Q: What is the target, and where does the binder sit?

A: It is an HTH TetR-type domain-containing protein from Ponticaulis, possibly just one domain of it. The site spans two helices and the loop between them. All structures and binding effects here come from computer models, not experiments.

Q: The target sequence is: MIQETRETQILDAAEALLTRYGLRRVTMDDVAEAVGLSRPAVYQYFSSKSALITAALNRFHTRVQEQVETELAYDGPLSEQLKRAIMARDGLYLEQRLSSGQIPWYLNTSNADIAKAFEAAQEDYQVMLRRHMFRGGVSAQSAKVAARMIISSSAGLMSMVSSQNEFSDDLDEFITLILNKVTPRGQSEATGAAGLGDDAASRIVM

The starting minibinder is: SEKYKLQVKYTRMMIKAVDDGEPHEKVEAIALEAFRKKIYTKKQADRLADILDAGEQTGDRKQLKKDLKEFLKMVRKDGA

Predicted structure:
Amino acid sequence: MIQETRETQILDAAEALLTRYGLRRVTMDDVAEAVGLSRPAVYQYFSSKSALITAALNRFHTRVQEQVETELAYDGPLSEQLKRAIMARDGLYLEQRLSSGQIPWYLNTSNADIAKAFEAAQEDYQVMLRRHMFRGGVSAQSAKVAARMIISSSAGLMSMVSSQNEFSDDLDEFITLILNKVTPRGQSEATGAAGLGDDAASRIVM
Amino acid sequence: SEKYKLQVKYTRMMIKAVDDGEPHEKVEAIALEAFRKKIYTKKQADRLADILDAGEQTGDRKQLKKDLKEFLKMVRKDGA
């Protein structure tokens, strides 16, 4: 059982208020009222709204990153590990957008604190995906490109779909296409693709 | 065991490639072969991928060699 701290209670209340009312409408007074504390008591934990927002952002992205790691550890093929990881992150973002009709507060990059935290989270996520594909047998260079393609395409798909099921189905097809291109068997399956790799050079004895 | 011997062999091949001034891509290619052959445990593969990705980002060959030598110690400890 995780012991609930006062700091955690304040962060939970802040996240709930941010989700419901957005960044501009939430005040330190609102947070204090939600947790049953005086305003000075909240300030003992967080020196400003910006400090509170930064802490909430860091906690949120850390929780998403931990769930992504958990899904990448799924005992199954690389394609399903990647699918599960993307659903844990982008599936979450999509669900919150579909529920509210608006961009979730933690993705509102017009705010400098949010933009900074999101940029750091994006970098961590790209690193997690490419390292996972590399240790899964995709070359380091192909994994780097594939991770970029996955992130860009998933973002595009989220803007185009109207349901989680549609996103999930499109993501399955997209992951299959990417992995077929970047694995050793993609070239040998002769599906009509023109851009075959330069296998002939692999016979050079060192 | 045979798996342990391969883990040591591939790790030493990477260290030698760094010592010989080989491009980072050569070091990564050695690791890729080991990953495809399932030579390393999951814990070892995770650590090795982190080491090589960090080395590519920084270009710090001295730190890369140090990290690979520490990784070799991890491999030997795991295989005892």
């Amino acid at each position: 059982m995780i012991q609930e701290t006062r700091e955690t209670q304040i962060l939970d209340a802040a996240e709930a208020l941010l989700t419901r009312y957005g960044l501009r409408r939430v005040t330190m007074d609102d947070v204090a009222e939600a947790v049953g504390l005086s305003r000075p008591a909240v300030y003992q934990y967080f020196s400003s709204k910006s400090a509170l927002i930064t802490a909430a952002l860091n906690r949120f992205h850390t929780r998403v990153q931990e769930q992504v790691e958990t899904e990448l550890a799924y005992d199954g093929p690389l394609s399903e590990q990647l699918k599960r990881a993307i659903m844990a992150r982008d599936g979450l973002y999509l669900e919150q957008r579909l529920s509210s009709g608006q961009i979730p507060w933690y993705l509102n990059t017009s705010n400098a604190d949010i933009a900074k935290a999101f940029e750091a989270a994006q970098e961590d996520y790209q690193v997690m995906l490419r390292r996972h594909m590399f240790r899964g047998g995709v070359s380091a260079q192909s994994a780097k490109v594939a991770a970029r393609m996955i992130i860009s395409s998933s973002a595009g798909l989220m803007s185009m779909v109207s349901s989680q099921n549609e996103f999930s189905d499109d993501l399955d097809e997209f992951i299959t296409l990417i992995l077929n291109k970047v694995t050793p068997r993609g070239q040998s399956e002769a599906t009509g693709a023109a851009g075959l790799g330069d296998d002939a050079a692999s016979r050079i004895v060192m | 065991s045979e798996k342990y011997k391969l883990q040591v062999k591939y790790t030493r091949m990477m260290i030698k490639a760094v010592d010989d001034g080989e491009p980072h891509e050569k070091v990564e290619a050695i690791a890729l072969e080991a990953f495809r052959k399932k030579i390393y445990t999951k814990k070892q593969a995770d650590r090795l991928a982190d080491i090589l990705d960090a080395g590519e980002q920084t270009g710090d060959r001295k730190q890369l060699k140090k990290d690979l030598k520490e990784f070799l110690k991890m491999v030997r400890k795991d295989g005892a």

How do they meet?

A: The binder has 80 residues, so higher numbers always belong to the target. On binder helix 2, E28, L32 and F35 touch target F134, and R36 hydrogen-bonds to the G137 backbone. On helix 3, L52 also touches F134, while D46, D50, D53 and E56 form salt bridges with the target's basic residues. Each mutant is compared with the current lead, initially this sequence.

Q: Does L32Q weaken the interaction?

A: Yes, it is predicted to. L32 lies against F134 and loop residues G137, V138 and S139. Glutamine hydrogen-bonds to the F134 and V138 backbones, but the binder shifts and R36 loses G137 and P184, which may outweigh the gain.

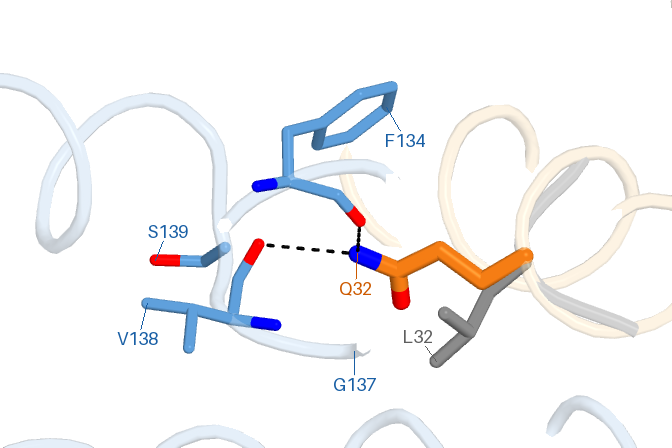
L32Q near F134, G137, V138 and S139, with the old binder overlaid on the new pose (old side chain gray, new orange, target residues blue). Only one of the repeated predictions is pictured each time, with dashes for its possible hydrogen bonds; some don't hold up in repeat predictions, and the text doesn't count them.

Q: Does L32N do anything to binding?

A: Yes, it sharply weakens predicted binding, and no reliable pose emerges. Asparagine may be too polar to replace leucine's packing and too short to bond like glutamine.

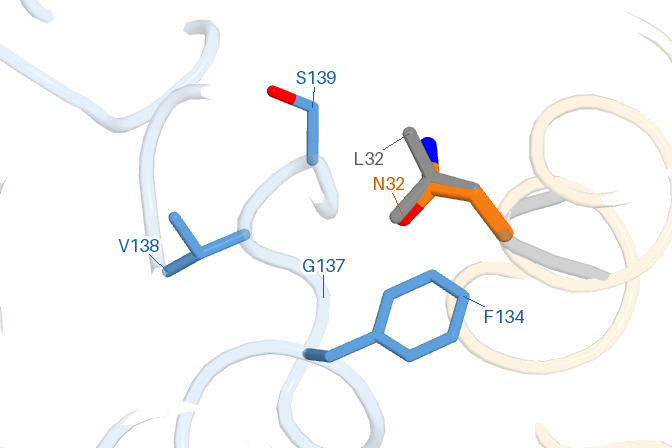
L32N overlaid on the earlier pose, near F134, G137, V138 and S139.

Q: Does A49L undermine what the current lead does well?

A: No, the model has it building on that. Alanine touches only R135, whereas leucine reaches R131, F134 and R135. D46, D50 and D53 lose some packing, but covering the aromatic ring and arginine stems probably compensates. This becomes the current lead.

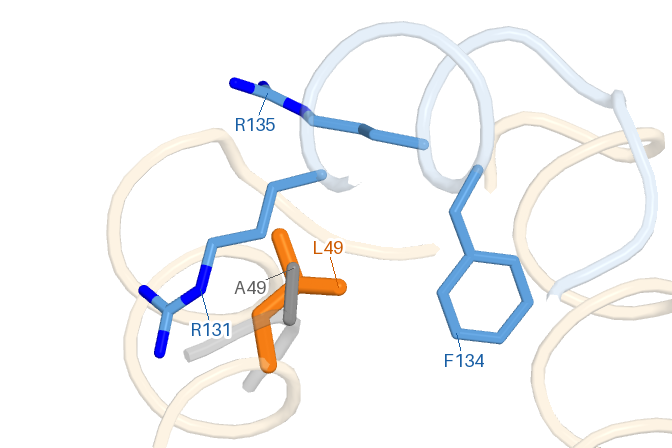
A49L beside R131, F134 and R135.

Q: Which direction does binding move with L32Q on this background?

A: Downward, in the prediction. Glutamine again trades V138 and S139 packing for backbone hydrogen bonds. The binder shifts and its K42 pairs with target E69, but E28 loses A140 and R36 loses G137. L32 stays.

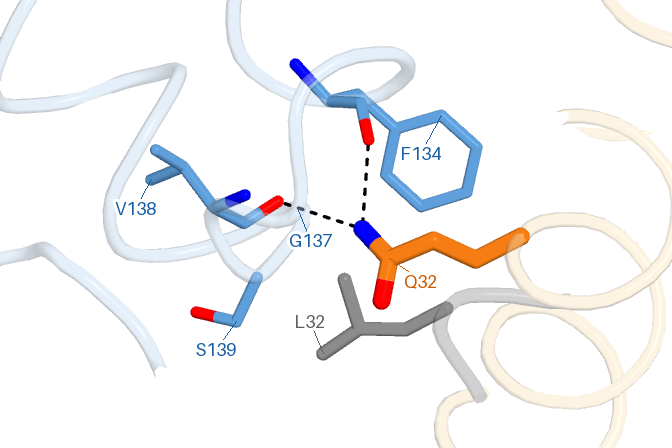
L32Q beside F134, G137, V138 and S139.

Q: Suppose someone swapped in K42D/D53S. Would that be an upgrade?

A: Yes, a predicted upgrade. K42 only grazes R135, a like charge, while D42 forms a salt bridge with R131. Position 53 gives up salt bridges to R130 and R131, its serine instead touching A140 and hydrogen-bonding to Q141. As the binder shifts, E28 bonds to the A140 backbone, A31 meets F134, and L32 leaves the loop. Neither edit can be credited alone, and both join the current lead.

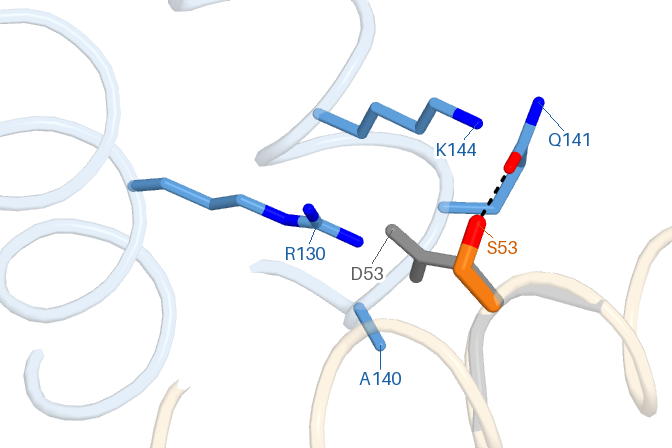
D53S near R130, A140, Q141 and K144, with the old binder overlaid on the new pose.

Q: If you tried L52M, what would you anticipate?

A: A decline in computed binding. Leucine rests on F134, while methionine only brushes A140, and the L49 backbone loses a hydrogen bond to R130. Branched leucine seems to fit the ring better than a flexible chain does.

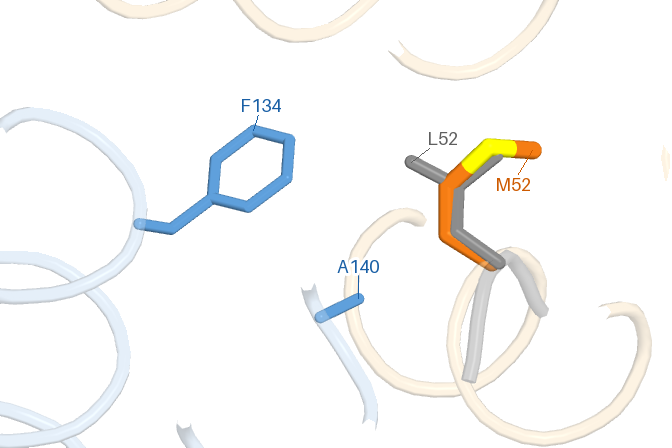
L52M beside F134 and A140.

Q: Does F35Y weaken the interaction?

A: Yes, according to the model. Tyrosine keeps phenylalanine's F134 contact and adds R135, though the L49 backbone bond to R130 disappears. The contacts don't clearly explain the decline.

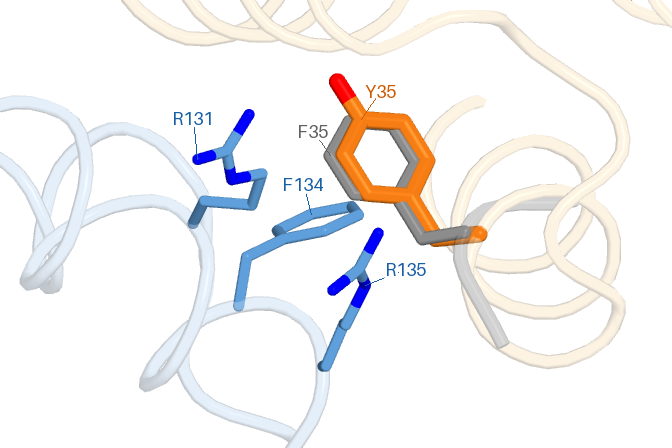
F35Y beside R131, F134 and R135.

Q: Does A31W/L52K affect binding at all?

A: Yes, predicted binding falls steeply, with no dependable pose. Both original residues touch F134. Tryptophan may crowd it and lysine may put charge against it, but their effects can't be separated.

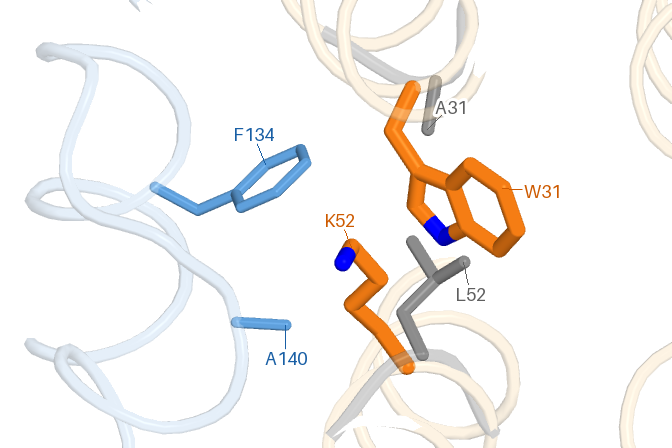
A31W/L52K overlaid on the earlier pose, near F134 and A140.

Q: Does E28L undermine the current lead?

A: Yes, severely in the model. E28 touches F134 and S139 and hydrogen-bonds to the A140 backbone. Leucine's side chain cannot make that bond, and the binder adopts another pose, with L28 against M149, S152 and S153. The glutamate probably helps position the binder.

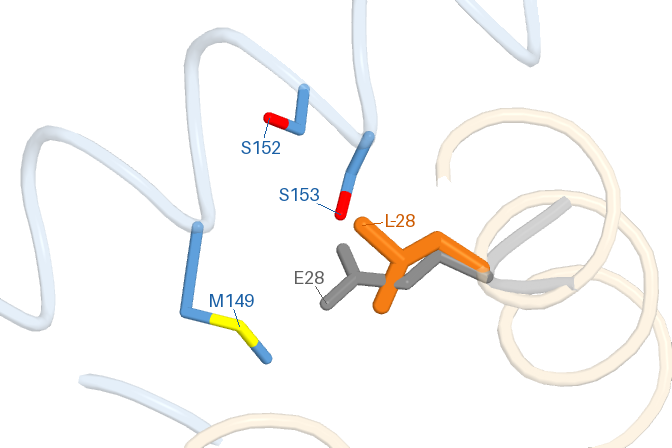
E28L near M149, S152 and S153, with the old binder overlaid on the new pose.

Q: Which way does binding move with L32Q, now that K42D/D53S is present?

A: Upward, by prediction. Here L32 touches F134 and R135 and is already off the loop. Glutamine hydrogen-bonds to the backbones of F134, G137 and V138. With a shift in pose, F35 gains R131 and R135, and R36 gains R135, although the L49 bond to R130 and the S53 bond to Q141 go. The edit apparently pays once leucine has no loop packing to surrender. It joins the current lead.

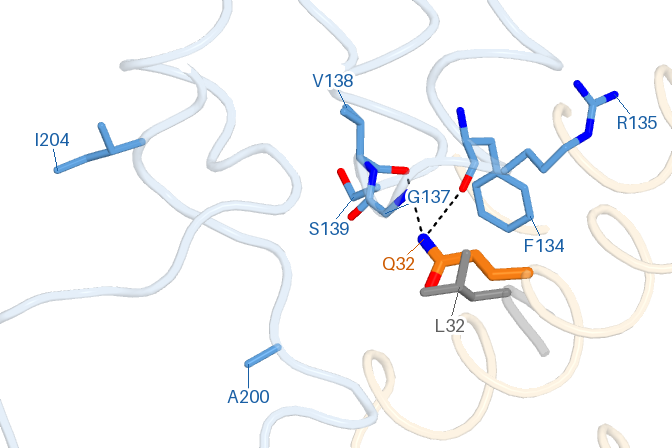
L32Q beside F134, R135, G137, V138 and S139.

Q: Would swapping in R36E/L49V be an upgrade?

A: No, a large predicted downgrade. R36 lies along R135 and bonds to its backbone, while glutamate scarcely reaches it despite the opposite charge. Valine keeps F134 and A140 but loses leucine's reach to R130 and R131. Either loss could be responsible.

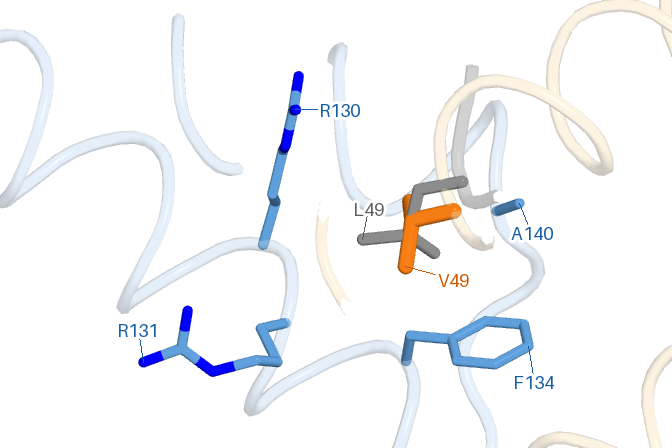
L49V beside R130, R131, F134 and A140.

Q: What would you anticipate from Q32S?

A: A predicted decline. Serine keeps the F134 backbone bond and finds R185, but loses the bonds to G137 and V138. The binder shifts, and L49 leaves A140. Glutamine's length and amide seem better suited to spanning the loop.

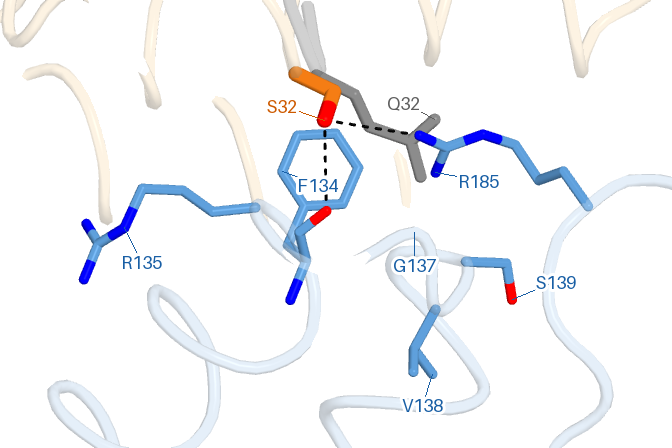
Q32S near F134, G137, V138 and R185.

Q: Does L49R weaken the interaction?

A: Yes, greatly in the prediction, which settles on no credible pose. Leucine nestles among R130, R131, F134 and A140, where another positive charge would probably be repelled.

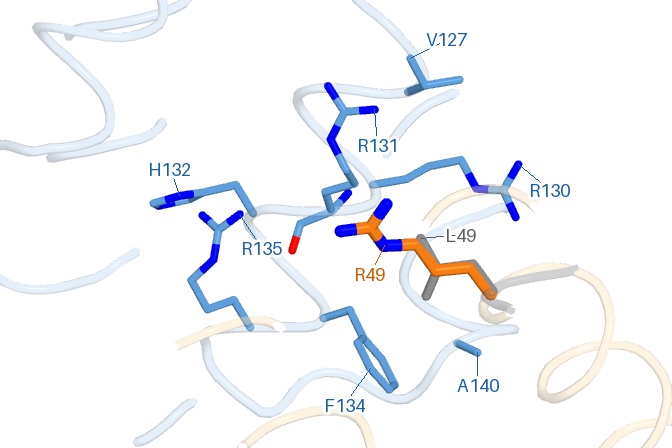
L49R overlaid on the earlier pose, near R130, R131, F134 and A140.

Q: Does E28F/D50W do anything to binding?

A: Yes, it is predicted to weaken it greatly. Phenylalanine keeps E28's neighbors but lacks its bond to the A140 backbone. Tryptophan replaces D50's salt bridge to R130 with a glancing contact, and the pose shifts. Both polar losses plausibly matter.

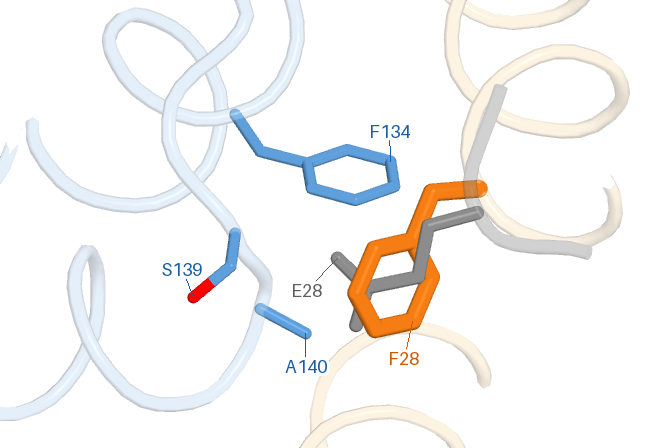
E28F beside F134, S139 and A140.

Q: Does D46S/L49F undermine the current lead?

A: No, it keeps pace in the model. Serine trades D46's V127 contact and R131 salt bridge for a hydrogen bond to R131. Phenylalanine leaves R131 but adds A143 and K144, while D50 loses its R130 salt bridge. Extra packing may offset the lost charge pairs. The current lead stays.

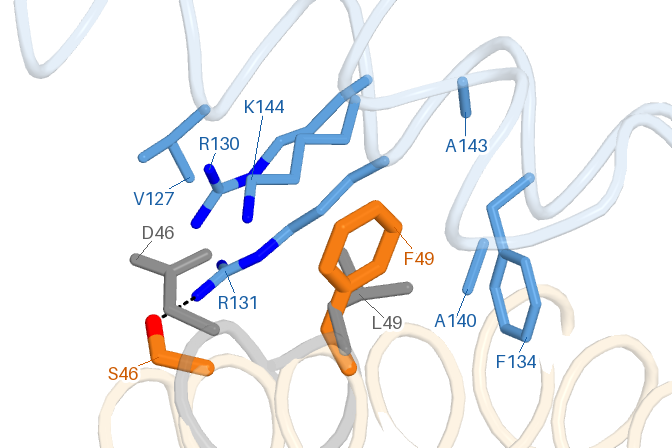
D46S/L49F among V127, R130, R131, F134, A140, A143 and K144.

Q: Which direction does binding move with A45M?

A: Predicted binding stays about flat. Methionine rests against R131, which alanine hardly reaches, but F35 loses its own contact there. One contact seems simply to replace another, and A45 stays.

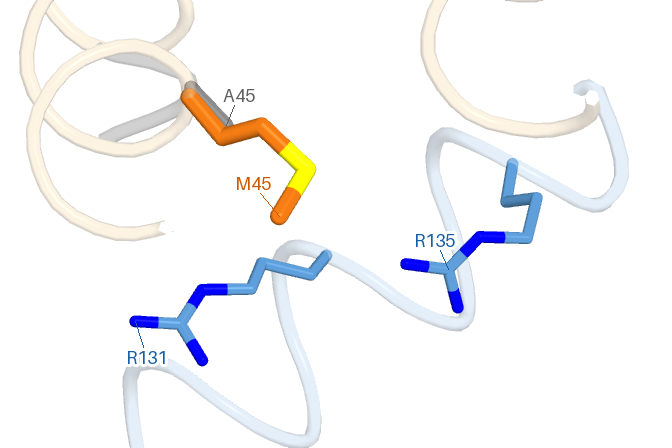
A45M near R131 and R135.

Q: Would swapping in F35W/D42S be an upgrade?

A: No, a steep computed downgrade. Tryptophan keeps F35's neighbors but loses its backbone bond to R135. S42 offers a backbone hydrogen bond to R131 in place of D42's salt bridge. The binder shifts and D46 leaves V127. Added bulk, lost charge or both may be the cause.

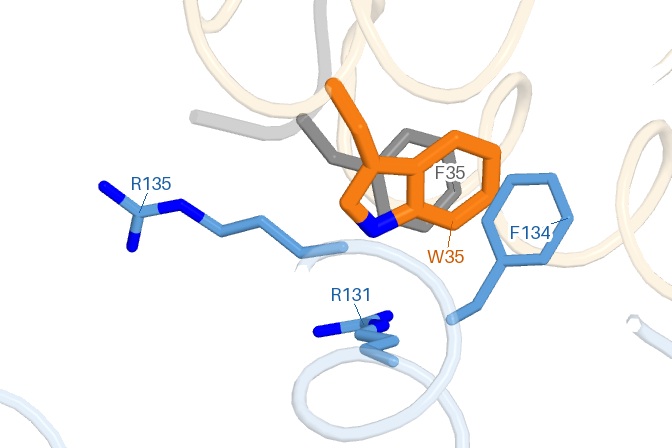
F35W beside R131, F134 and R135.

Q: And what would you anticipate from A29G/L49W?

A: A large predicted decline, without a trustworthy pose. A29 has no consistent target contact, but glycine could loosen helix 2. Tryptophan may overfill leucine's space between R130, R131, F134 and A140. Neither explanation is isolated.

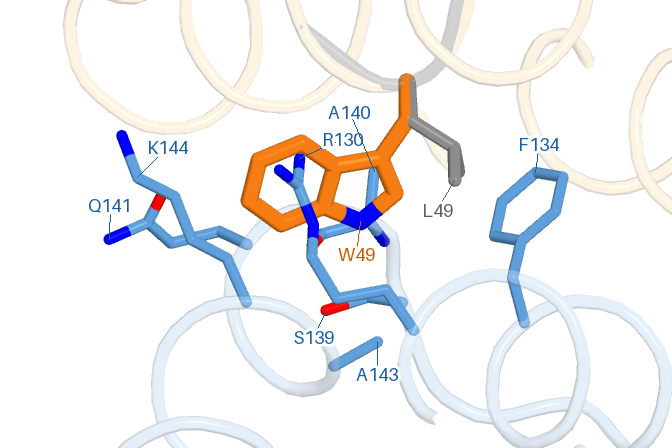
L49W overlaid on the earlier pose, near R130, F134, A140 and K144.

Q: Which design comes out best overall?

A: L32Q/K42D/A49L/D53S, which is predicted to bind far better than the start, with a confidently modelled interface. Its sequence is: SEKYKLQVKYTRMMIKAVDDGEPHEKVEAIAQEAFRKKIYTDKQADRLLDILSAGEQTGDRKQLKKDLKEFLKMVRKDGA

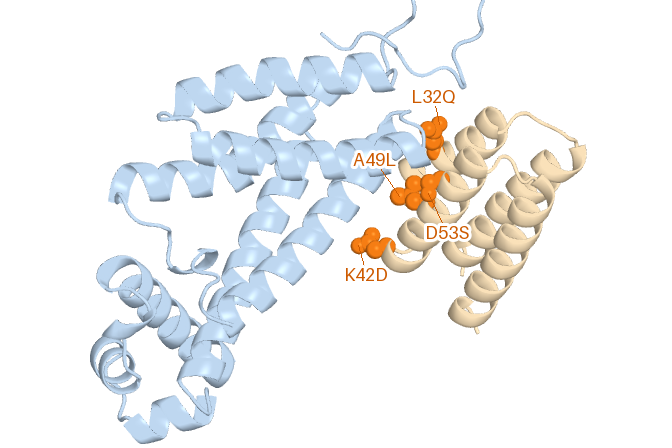
The final complex, with the target pale blue, the binder pale orange and the changed side chains as orange spheres.

Q: What does this target want from a binder?

A: The predictions favor a hydrophobic cluster around target F134, built from binder A31, F35, L49 and L52. Leucine suits position 49, though phenylalanine holds level alongside D46S.

They also favor hydrogen bonds to the backbone in and around the target's loop: E28 to A140, R36 to R135, and Q32 to F134, G137 and V138. Glutamine helps only with K42D/D53S in place. Acidic D42 and D46 meet R131 and D50 meets R130, while S53, E56 and Q57 lie against Q141.

The predictions argue against positive charge at 49, hydrophobic replacements for E28, short polar residues at 32, tyrosine at 35 and methionine at 52. Tryptophan also fares poorly wherever it appears, although always alongside another edit.